A leucine in a loop of the target, a universal stress protein from Oxalobacteraceae, was the most distinctive residue of this site, with aromatic and aliphatic side chains of a 75-residue minibinder gathered around it. All structures and outcomes here were computed, not measured in an assay.

Target sequence (possibly one domain of the protein): MSDMTNMNDFSRAGGGAPLHLLIPVDATERSRWAIRYALQQHRAGTPLRVSLLFVAVPPDEWRILRYKSEDDLLRFQSARGKLLMDDAARELQEAGIDVEYLMREGDVAFHIIDMAEQCGCDAIVMPVPYPRLVKLLSVDVAREVLRRQRSVPMISVGADGVPVAM

Starting binder: SEYGVKIYVDAWEENGKLIALVYGKVTPEQLKRLLENPKFVEDLVEYLKEEFKYSEEQAREAIENLYKDVLEELQ

The predicted pose of the binder on its target:
């Protein structure tokens, strides 16, 4: 039985394993849109498990303006990643949703896709790709994940956490 | 990107000072030139306003602080 009106609904009927979502987290406001989606699914009665993922991007050729070494910068990013995930997790944990923290270092889009597969996630939830501001970035991470997705589908959400049909 | 680099931007407040960090595949020399390009600065201002909820004044302060840091690095 097909549902032609909402292809982004991965709800599971009763007694089965919880729906396992991978939600990448960064410092931007739009990365929190995926949290709103998870809360909405939980309020609708879907049993959920959330893996939050922070990917630290190590410096290549750029200098460490505020840090003496690459190691210092990576330690800073790791600590900041934990704070960002704590912030993103707060509402989920208050709602009683099972939350796991994941941290990786490297290419952001690669690790999002790879971790979703390794953890057996049912979906990756991310904000819709940038309609603007692309001038500053060579690749929007959400757009790259959408383009490269393999076995784990990506759900794109708007600012209200509601899926946008792609 | 339009500017020939792949960058990420983070921003926060530290001890009352607004900080922007630009990182990725960009050198300090490249970043200096970008920060001296008015079009790039305007794009960065808009990014900080949209994604970090900075006012225009806050965004420009953070960018000025970043520029000072870049100049210091190149000494």
């Amino acid at each position: 039985m097909s549902d032609m009106t909402n292809m982004n609904d991965f709800s599971r009927a009763g007694g089965g394993a919880p729906l396992h979502l991978l939600i990448p987290v960064d410092a931007t406001e739009r990365s929190r849109w995926a949290i709103r989606y998870a809360l909405q699914q939980h309020r609708a009665g879907t049993p959920l498990r959330v893996s939050l993922l922070f990917v630290a991007v190590p410096p290549d050729e750029w200098r460490i303006l505020r840090y003496k070494s690459e190691d210092d910068l990576l330690r800073f990013q790791s600590a900041r990643g934990k704070l960002l995930m704590d912030d993103a997790a707060r509402e989920l944990q208050e709602a009683g949703i099972d939350v796991e923290y994941l941290m990786r270092e490297g290419d952001v889009a690669f690790h999002i896709i790879d971790m979703a597969e390794q953890c057996g996630c049912d979906a990756i939830v991310m904000p819709v790709p940038y309609p603007r501001l692309v001038k500053l970035l060579s690749v929007d991470v959400a757009r790259e994940v959408l383009r490269r997705q393999r076995s784990v589908p990506m759900i794109s959400v708007g600012a209200d956490g509601v899926p946008v049909a792609m | 990107s339009e500017y020939g680099v792949k960058i990420y931007v983070d921003a926060w407040e530290e001890n009352g000072k607004l900080i922007a960090l630009v990182y990725g595949k960009v050198t300090p020399e490249q970043l200096k030139r970008l920060l001296e390009n008015p079009k790039f600065v305007e794009d960065l201002v808009e990014y900080l306003k949209e994604e970090f909820k900075y006012s225009e004044e806050q965004a420009r302060e953070a960018i000025e602080n970043l520029y000072k840091d870049v100049l210091e690095e190149l000494q």

That leucine was L136. Elsewhere, the binder's first two strands lay against target V57, W62, F76 and R80, and the end of its second helix met target A27 to R30. Each design was compared with the reference, meaning the best binder up to that point, and substitutions were carried forward only if the design ranked higher. Substituted positions always refer to the binder.

## Design 1: positions 2 and 10

E to D at position 2, together with D to N at position 10, ranked lower than the starting binder. E2 had rested against target K135 with a backbone hydrogen bond, and D10 had formed a salt bridge with target R80. The variant could not be placed reliably on the target, so its contacts were unknown. Neutralizing the partner of R80 was a plausible cost, but shortening residue 2 may also have mattered.

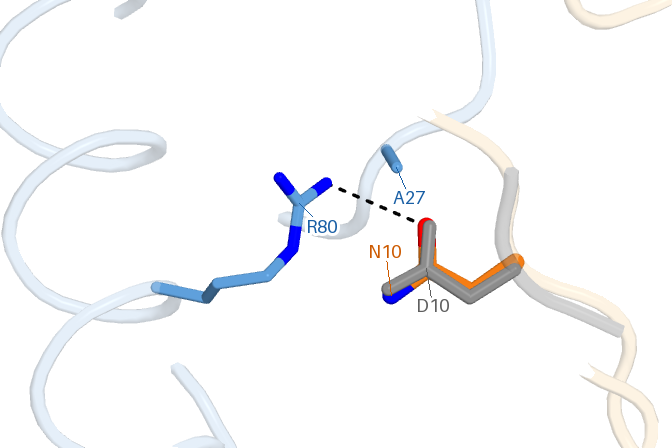
D to N at position 10 near target A27 and R80, with the old side chain gray, the new one orange and target residues blue. The close-ups each come from a single predicted structure, whose polar contacts are dashed; the text counts only contacts that most of the models share.

## Design 2: position 18

L to Y at position 18 came out ahead in the prediction and became the reference. Neither side chain at this second-strand position made lasting contact with the target. Binder L21 gained packing against target F76, while binder I7 lost its contact with target L136. The benefit was presumably indirect, perhaps a change in how the strands sat.

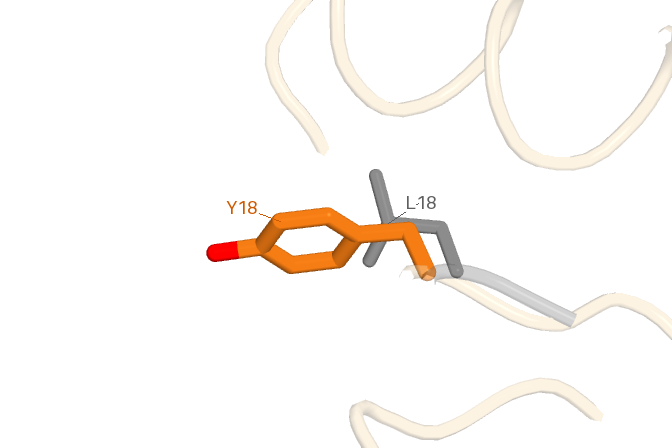
L to Y at position 18, with no target residue close enough to be drawn.

## Design 3: positions 51 and 70

With E to D at position 51 and V to Y at position 70, the predicted effect was negative. E51, in the second helix, had packed against target T28 and R30 and hydrogen-bonded to Y130 and the backbones of E29 and R30. Aspartate, one carbon shorter, kept the other contacts but lost both links to R30. Y70, in the third helix, reached target I64, where valine had made no stable contact, but the L21 contact with target F76 disappeared. Either substitution could have been responsible.

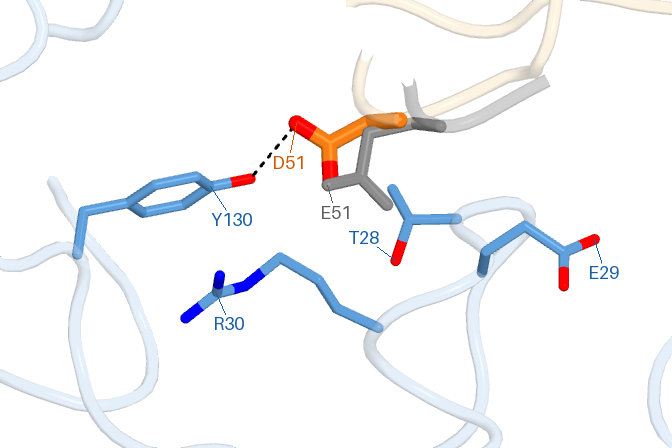
E to D at position 51, with target T28, E29, R30 and Y130.

## Design 4: positions 8 and 26

Y to F at position 8 and V to I at position 26 left the ranking about level, so the reference stayed. In the first strand, F8 lost the packing that tyrosine had made against target V57. Loop residue 26 only grazed the target before and after. Binder K25 gained a salt bridge with target E61, and binder Y47 gained packing against target V134. The hydroxyl at position 8 seemed dispensable here, though gains may have masked a loss.

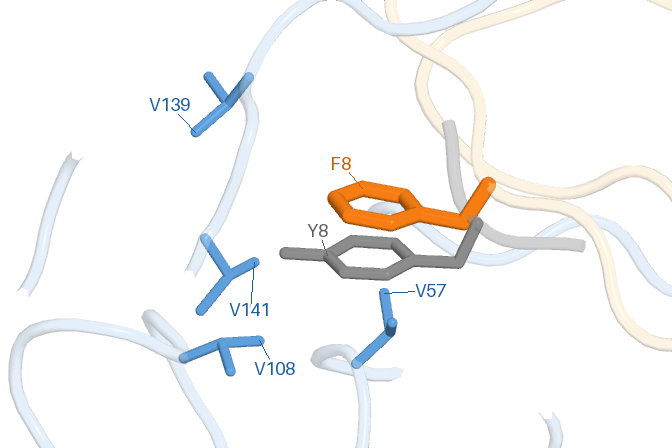
Y to F at position 8, with target V57, V108, V139 and V141.

## Design 5: positions 19 and 51

The design with I to L at position 19 and E to G at position 51 ranked worse. Residue 19, in the second strand, merely brushed target R66 in either form. G51 kept the backbone hydrogen bond to target E29, which needs no side chain, but lost the contacts with T28, R30 and Y130. That made position 51 the likelier cause, especially as glycine also tends to destabilize helices.

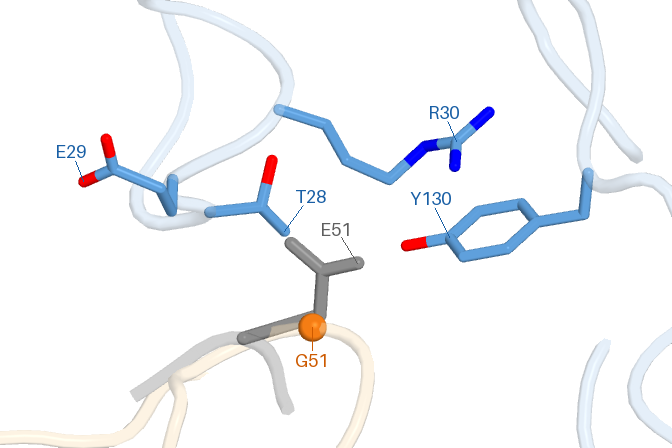
E to G at position 51, with target T28, E29, R30 and Y130.

## Design 6: positions 8 and 31

Y to N at position 8, paired with L to M at position 31, came out behind. Small, polar asparagine hardly reached target V57, against which the tyrosine had packed. M31, in the first helix, added a contact with target I64 that leucine had lacked. Since the design containing F8 had held level, losing the aromatic ring was a reasonable suspect, although the methionine was never tested separately.

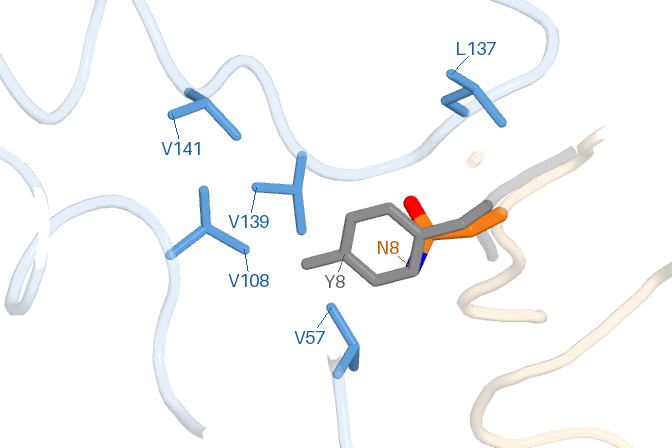
Y to N at position 8, with target V57, V108, L137, V139 and V141.

## Design 7: positions 6 and 51

K to E at position 6 and E to D at position 51 ranked lower. Loop residue K6 had no stable contact in the reference, and glutamate only skimmed target S138 and V139. This time D51 packed against target T28, R30 and Y130, but again missed the hydrogen bond to the R30 backbone. A second setback with aspartate suggested that glutamate's reach was useful, though the charge reversal at position 6 could have contributed.

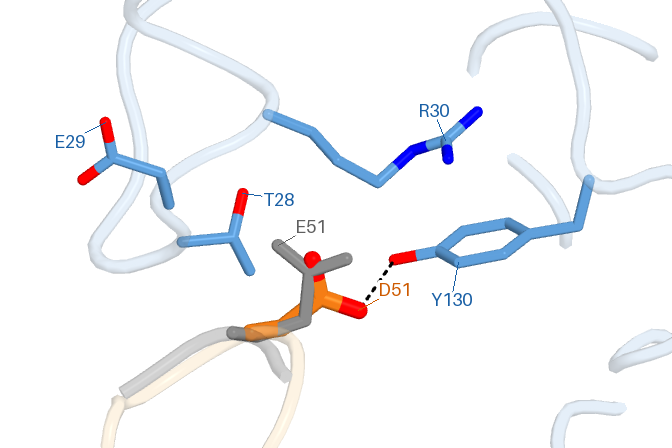
E to D at position 51, shown with target T28, E29, R30 and Y130.

## Design 8: positions 43 and 47

For D to L at position 43 with Y to N at position 47, the predicted effect was strongly negative. Both second-helix residues had touched the target only lightly in this reference. L43 packed against target K135 and L137, while N47 grazed L136 and S138. Elsewhere, binder S1 lost target L136, L21 lost target F76, and E51 lost its bond to the target R30 backbone. Removing an acid near a lysine and a large ring near a hydrophobic loop may have unsettled the wider interface.

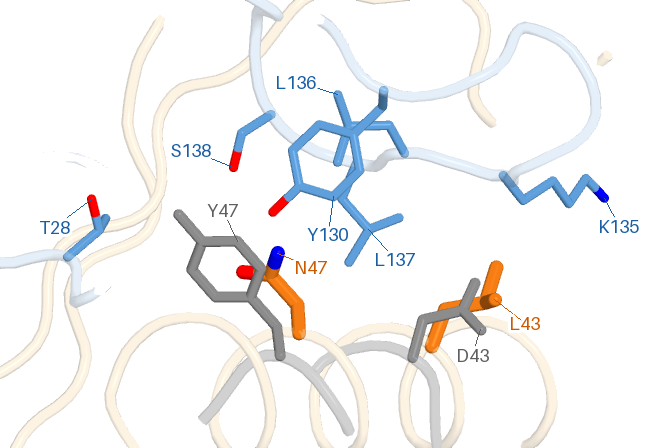
D to L at position 43 and Y to N at position 47, with target T28, Y130 and K135 to S138.

## Design 9: positions 26 and 69

V to I at position 26 combined with D to R at position 69 ranked better and became the reference. I26 lightly touched target R63 and I64, and binder Y47 gained packing against target V134, as in design 4. R69, in the third helix, put a positive charge near target R66, normally unfavorable, where aspartate had made no stable contact in the preceding reference. E51 also lost its hydrogen bond to the target R30 backbone, so that bond was evidently not essential. These contacts did not clearly explain the improvement.

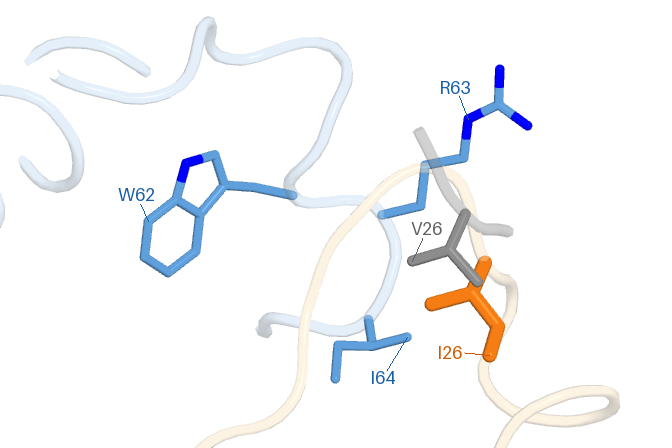
V to I at position 26, with target W62, R63 and I64.

## Design 10: positions 24 and 26

G to F at position 24 and I to P at position 26 came out far behind. G24, in the second strand, had made a backbone hydrogen bond with target E61. F24 bonded to target R63 instead and packed against it, while P26 only grazed R63. Binder Y3 and Y23 gained contacts, but S1 lost its hydrogen bond to target S138 and Y47 lost target V134. A bulky ring and a proline, which has no backbone NH to donate, probably suited this close backbone pairing poorly.

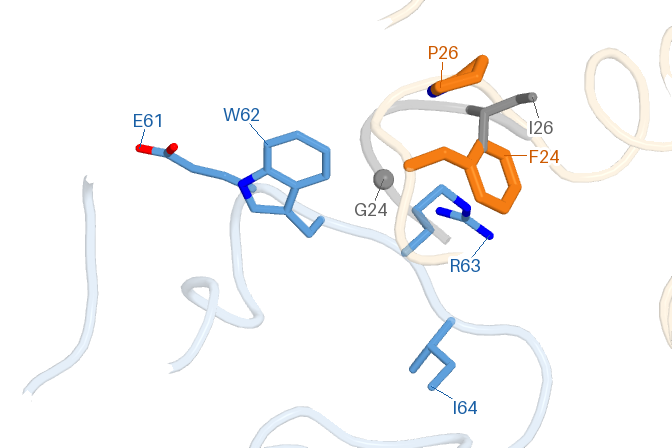
G to F at position 24 and I to P at position 26, with target E61, W62, R63 and I64.

## Design 11: positions 2 and 52

The prediction put E to Q at position 2 with F to L at position 52 ahead, and both were carried forward. Q2 preserved the packing and backbone hydrogen bond with target K135, so these did not require a negative charge. L52, at the end of the second helix, kept phenylalanine's contact with target A27 but not with T28. A smaller hydrophobic residue may have fitted more easily, but no new contact accounted for the gain.

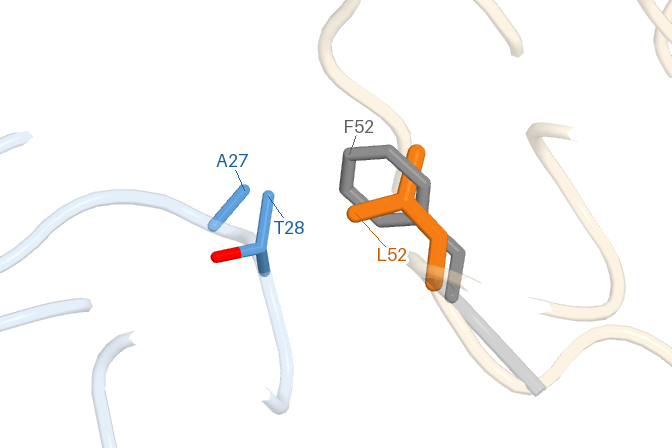
F to L at position 52, with target A27 and T28.

## Design 12: position 23

Y to K at position 23 ranked much lower. The tyrosine, in the second strand, had packed against target V57 and W62, whereas lysine retained only V57. Binder Y8 also lost a hydrogen bond to target E61, L21 lost target F76, and S1 lost its bond to target S138. New contacts from binder I7 and L52 did not compensate. As a lone substitution, this was good evidence for tyrosine here, probably because a flexible, charged chain could not replace a flat ring against tryptophan.

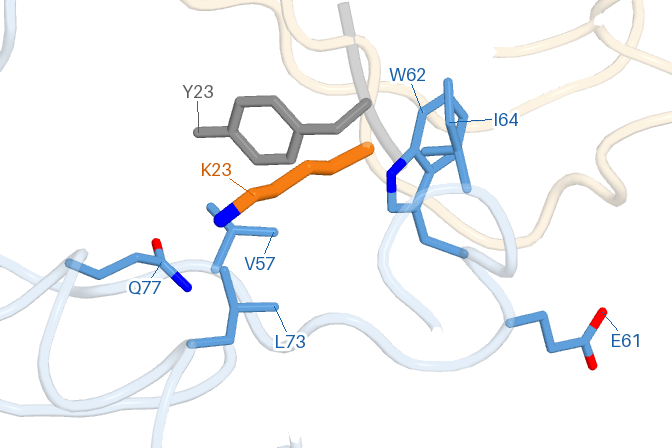
Y to K at position 23, with target V57, E61, W62, I64, L73 and Q77.

## Design 13: positions 15 and 28

N to D at position 15 and P to A at position 28 had a positive predicted effect, giving a new reference. Loop residue 15 made no lasting target contact in either form. In the first helix, A28 only brushed target I64, against which proline had packed. The contacts offered no explanation, and an effect on the binder's own conformation remained a possibility.

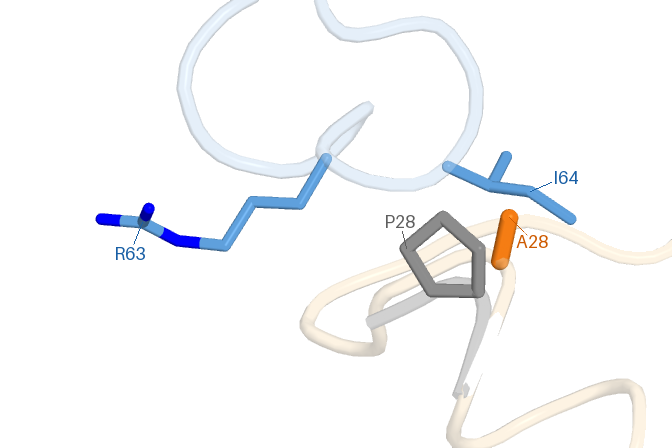
P to A at position 28, with target R63 and I64.

## Design 14: position 8

On its own, Y to L at position 8 ranked far worse. Leucine lost both the packing against target V57 and the hydrogen bond to target E61, and the binder shifted. S1 and Q2 lost their hydrogen bonds to target S138 and K135, while binder Y3, F40 and L44 now met target L137. Taken with the F8 and N8 designs, this suggested that an aromatic ring helped seat the binder and that hydrophobicity alone was insufficient.

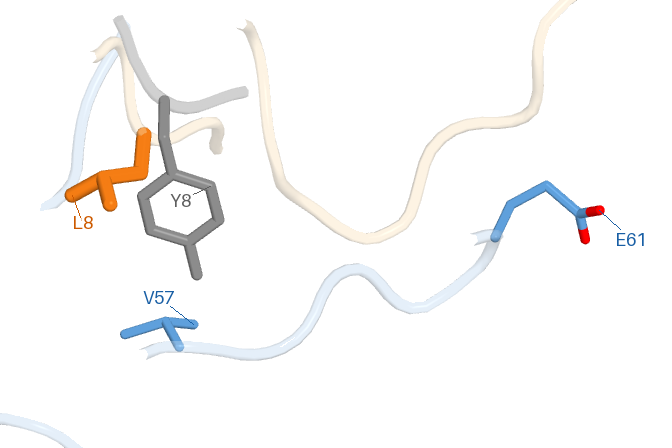
Y to L at position 8, with target V57 and E61.

## Design 15: positions 43 and 44

D to E at position 43 with L to H at position 44 fell far behind in the prediction. D43 had formed a salt bridge with target K135, and both original residues had packed against target L136. No dependable binding arrangement emerged for the variant. Polar histidine beside L136 seemed the harsher change, but the longer acid might also have fitted badly.

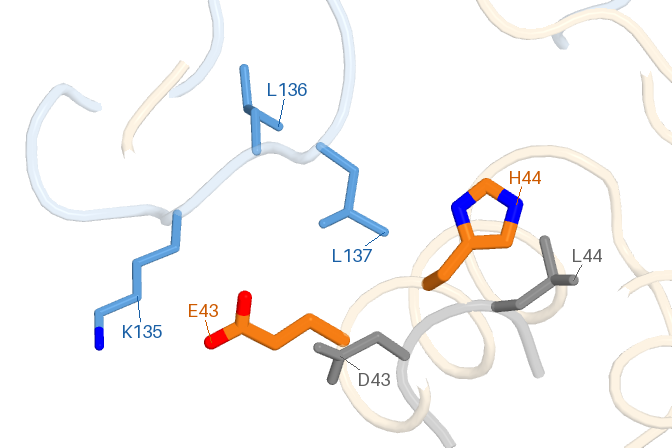
D to E at position 43 and L to H at position 44, with target K135, L136 and L137.

## Design 16: positions 51 and 52

E to A at position 51 and L to A at position 52 ranked much worse. A51 only skimmed target A27 and T28, giving up glutamate's packing and its hydrogen bonds to E29 and Y130. A52 lost leucine's contact with target A27. The binder shifted, with Y3 and I7 meeting target L137 while S1 and Q2 lost their hydrogen bonds. This helix end apparently helped hold the whole binder in position.

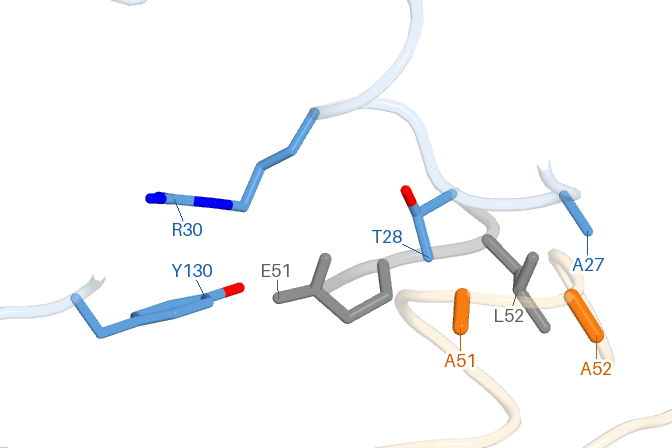
E to A at position 51 and L to A at position 52, with target A27, T28, R30 and Y130.

## Design 17: positions 7 and 43

I to L at position 7 alongside D to S at position 43 came out behind. Light contact from first-strand residue 7 moved from target L136 to L137, S138 and V139. S43 packed against target L137, losing aspartate's contact with L136 and its salt bridge with K135. Binder S1 and Q2 again lost their hydrogen bonds. Aspartate may have helped keep this target loop aligned, though position 43 was never changed alone.

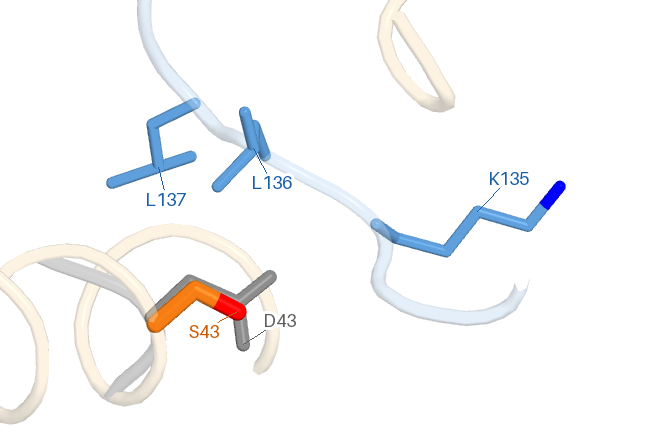
D to S at position 43, with target K135, L136 and L137.

## What the predictions favor

Design 13 was the best overall, ranking far above the start with a confidently predicted interface. It carried E to Q at position 2, N to D at position 15, L to Y at position 18, V to I at position 26, P to A at position 28, F to L at position 52 and D to R at position 69.

Final binder: SQYGVKIYVDAWEEDGKYIALVYGKITAEQLKRLLENPKFVEDLVEYLKEELKYSEEQAREAIENLYKRVLEELQ

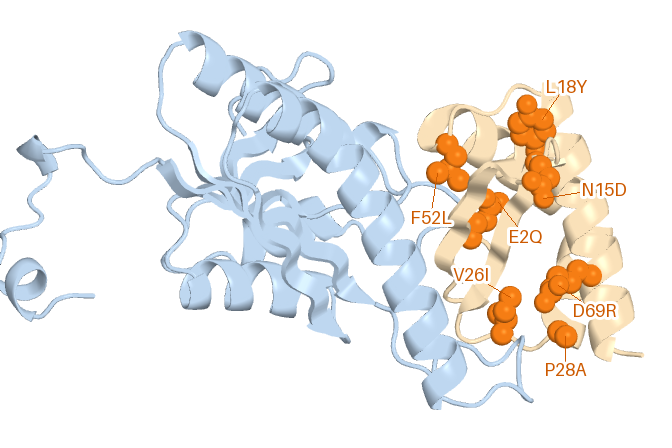
The final complex, with the target pale blue, the binder pale orange and side chains that differ from the start as orange spheres.

Around target L136, the predictions favored a hydrophobic cluster of binder Y3, F40, L44 and Y47, with D43 paired to target K135. Near target V57 and W62, they favored aromatic rings at binder positions 8 and 23, the best-supported side-chain preferences because each was tested by a single substitution. G24 and I26 allowed backbone pairing with target E61, R63 and I64.

At target A27 to R30 and Y130, the preferred combination was a full-length glutamate at binder position 51 and a leucine at 52. Binder D10 supplied an acid for target R80, while W12 and L21, neither of them varied, covered target F76.

The changes to avoid, judging partly from paired substitutions, were removing the ring at position 8 or 23, shortening E51, replacing D43, putting polar residues at 44 or 47, and introducing bulk at 24 together with proline at 26. The predicted gains came from peripheral or conservative substitutions that left these anchoring residues in place.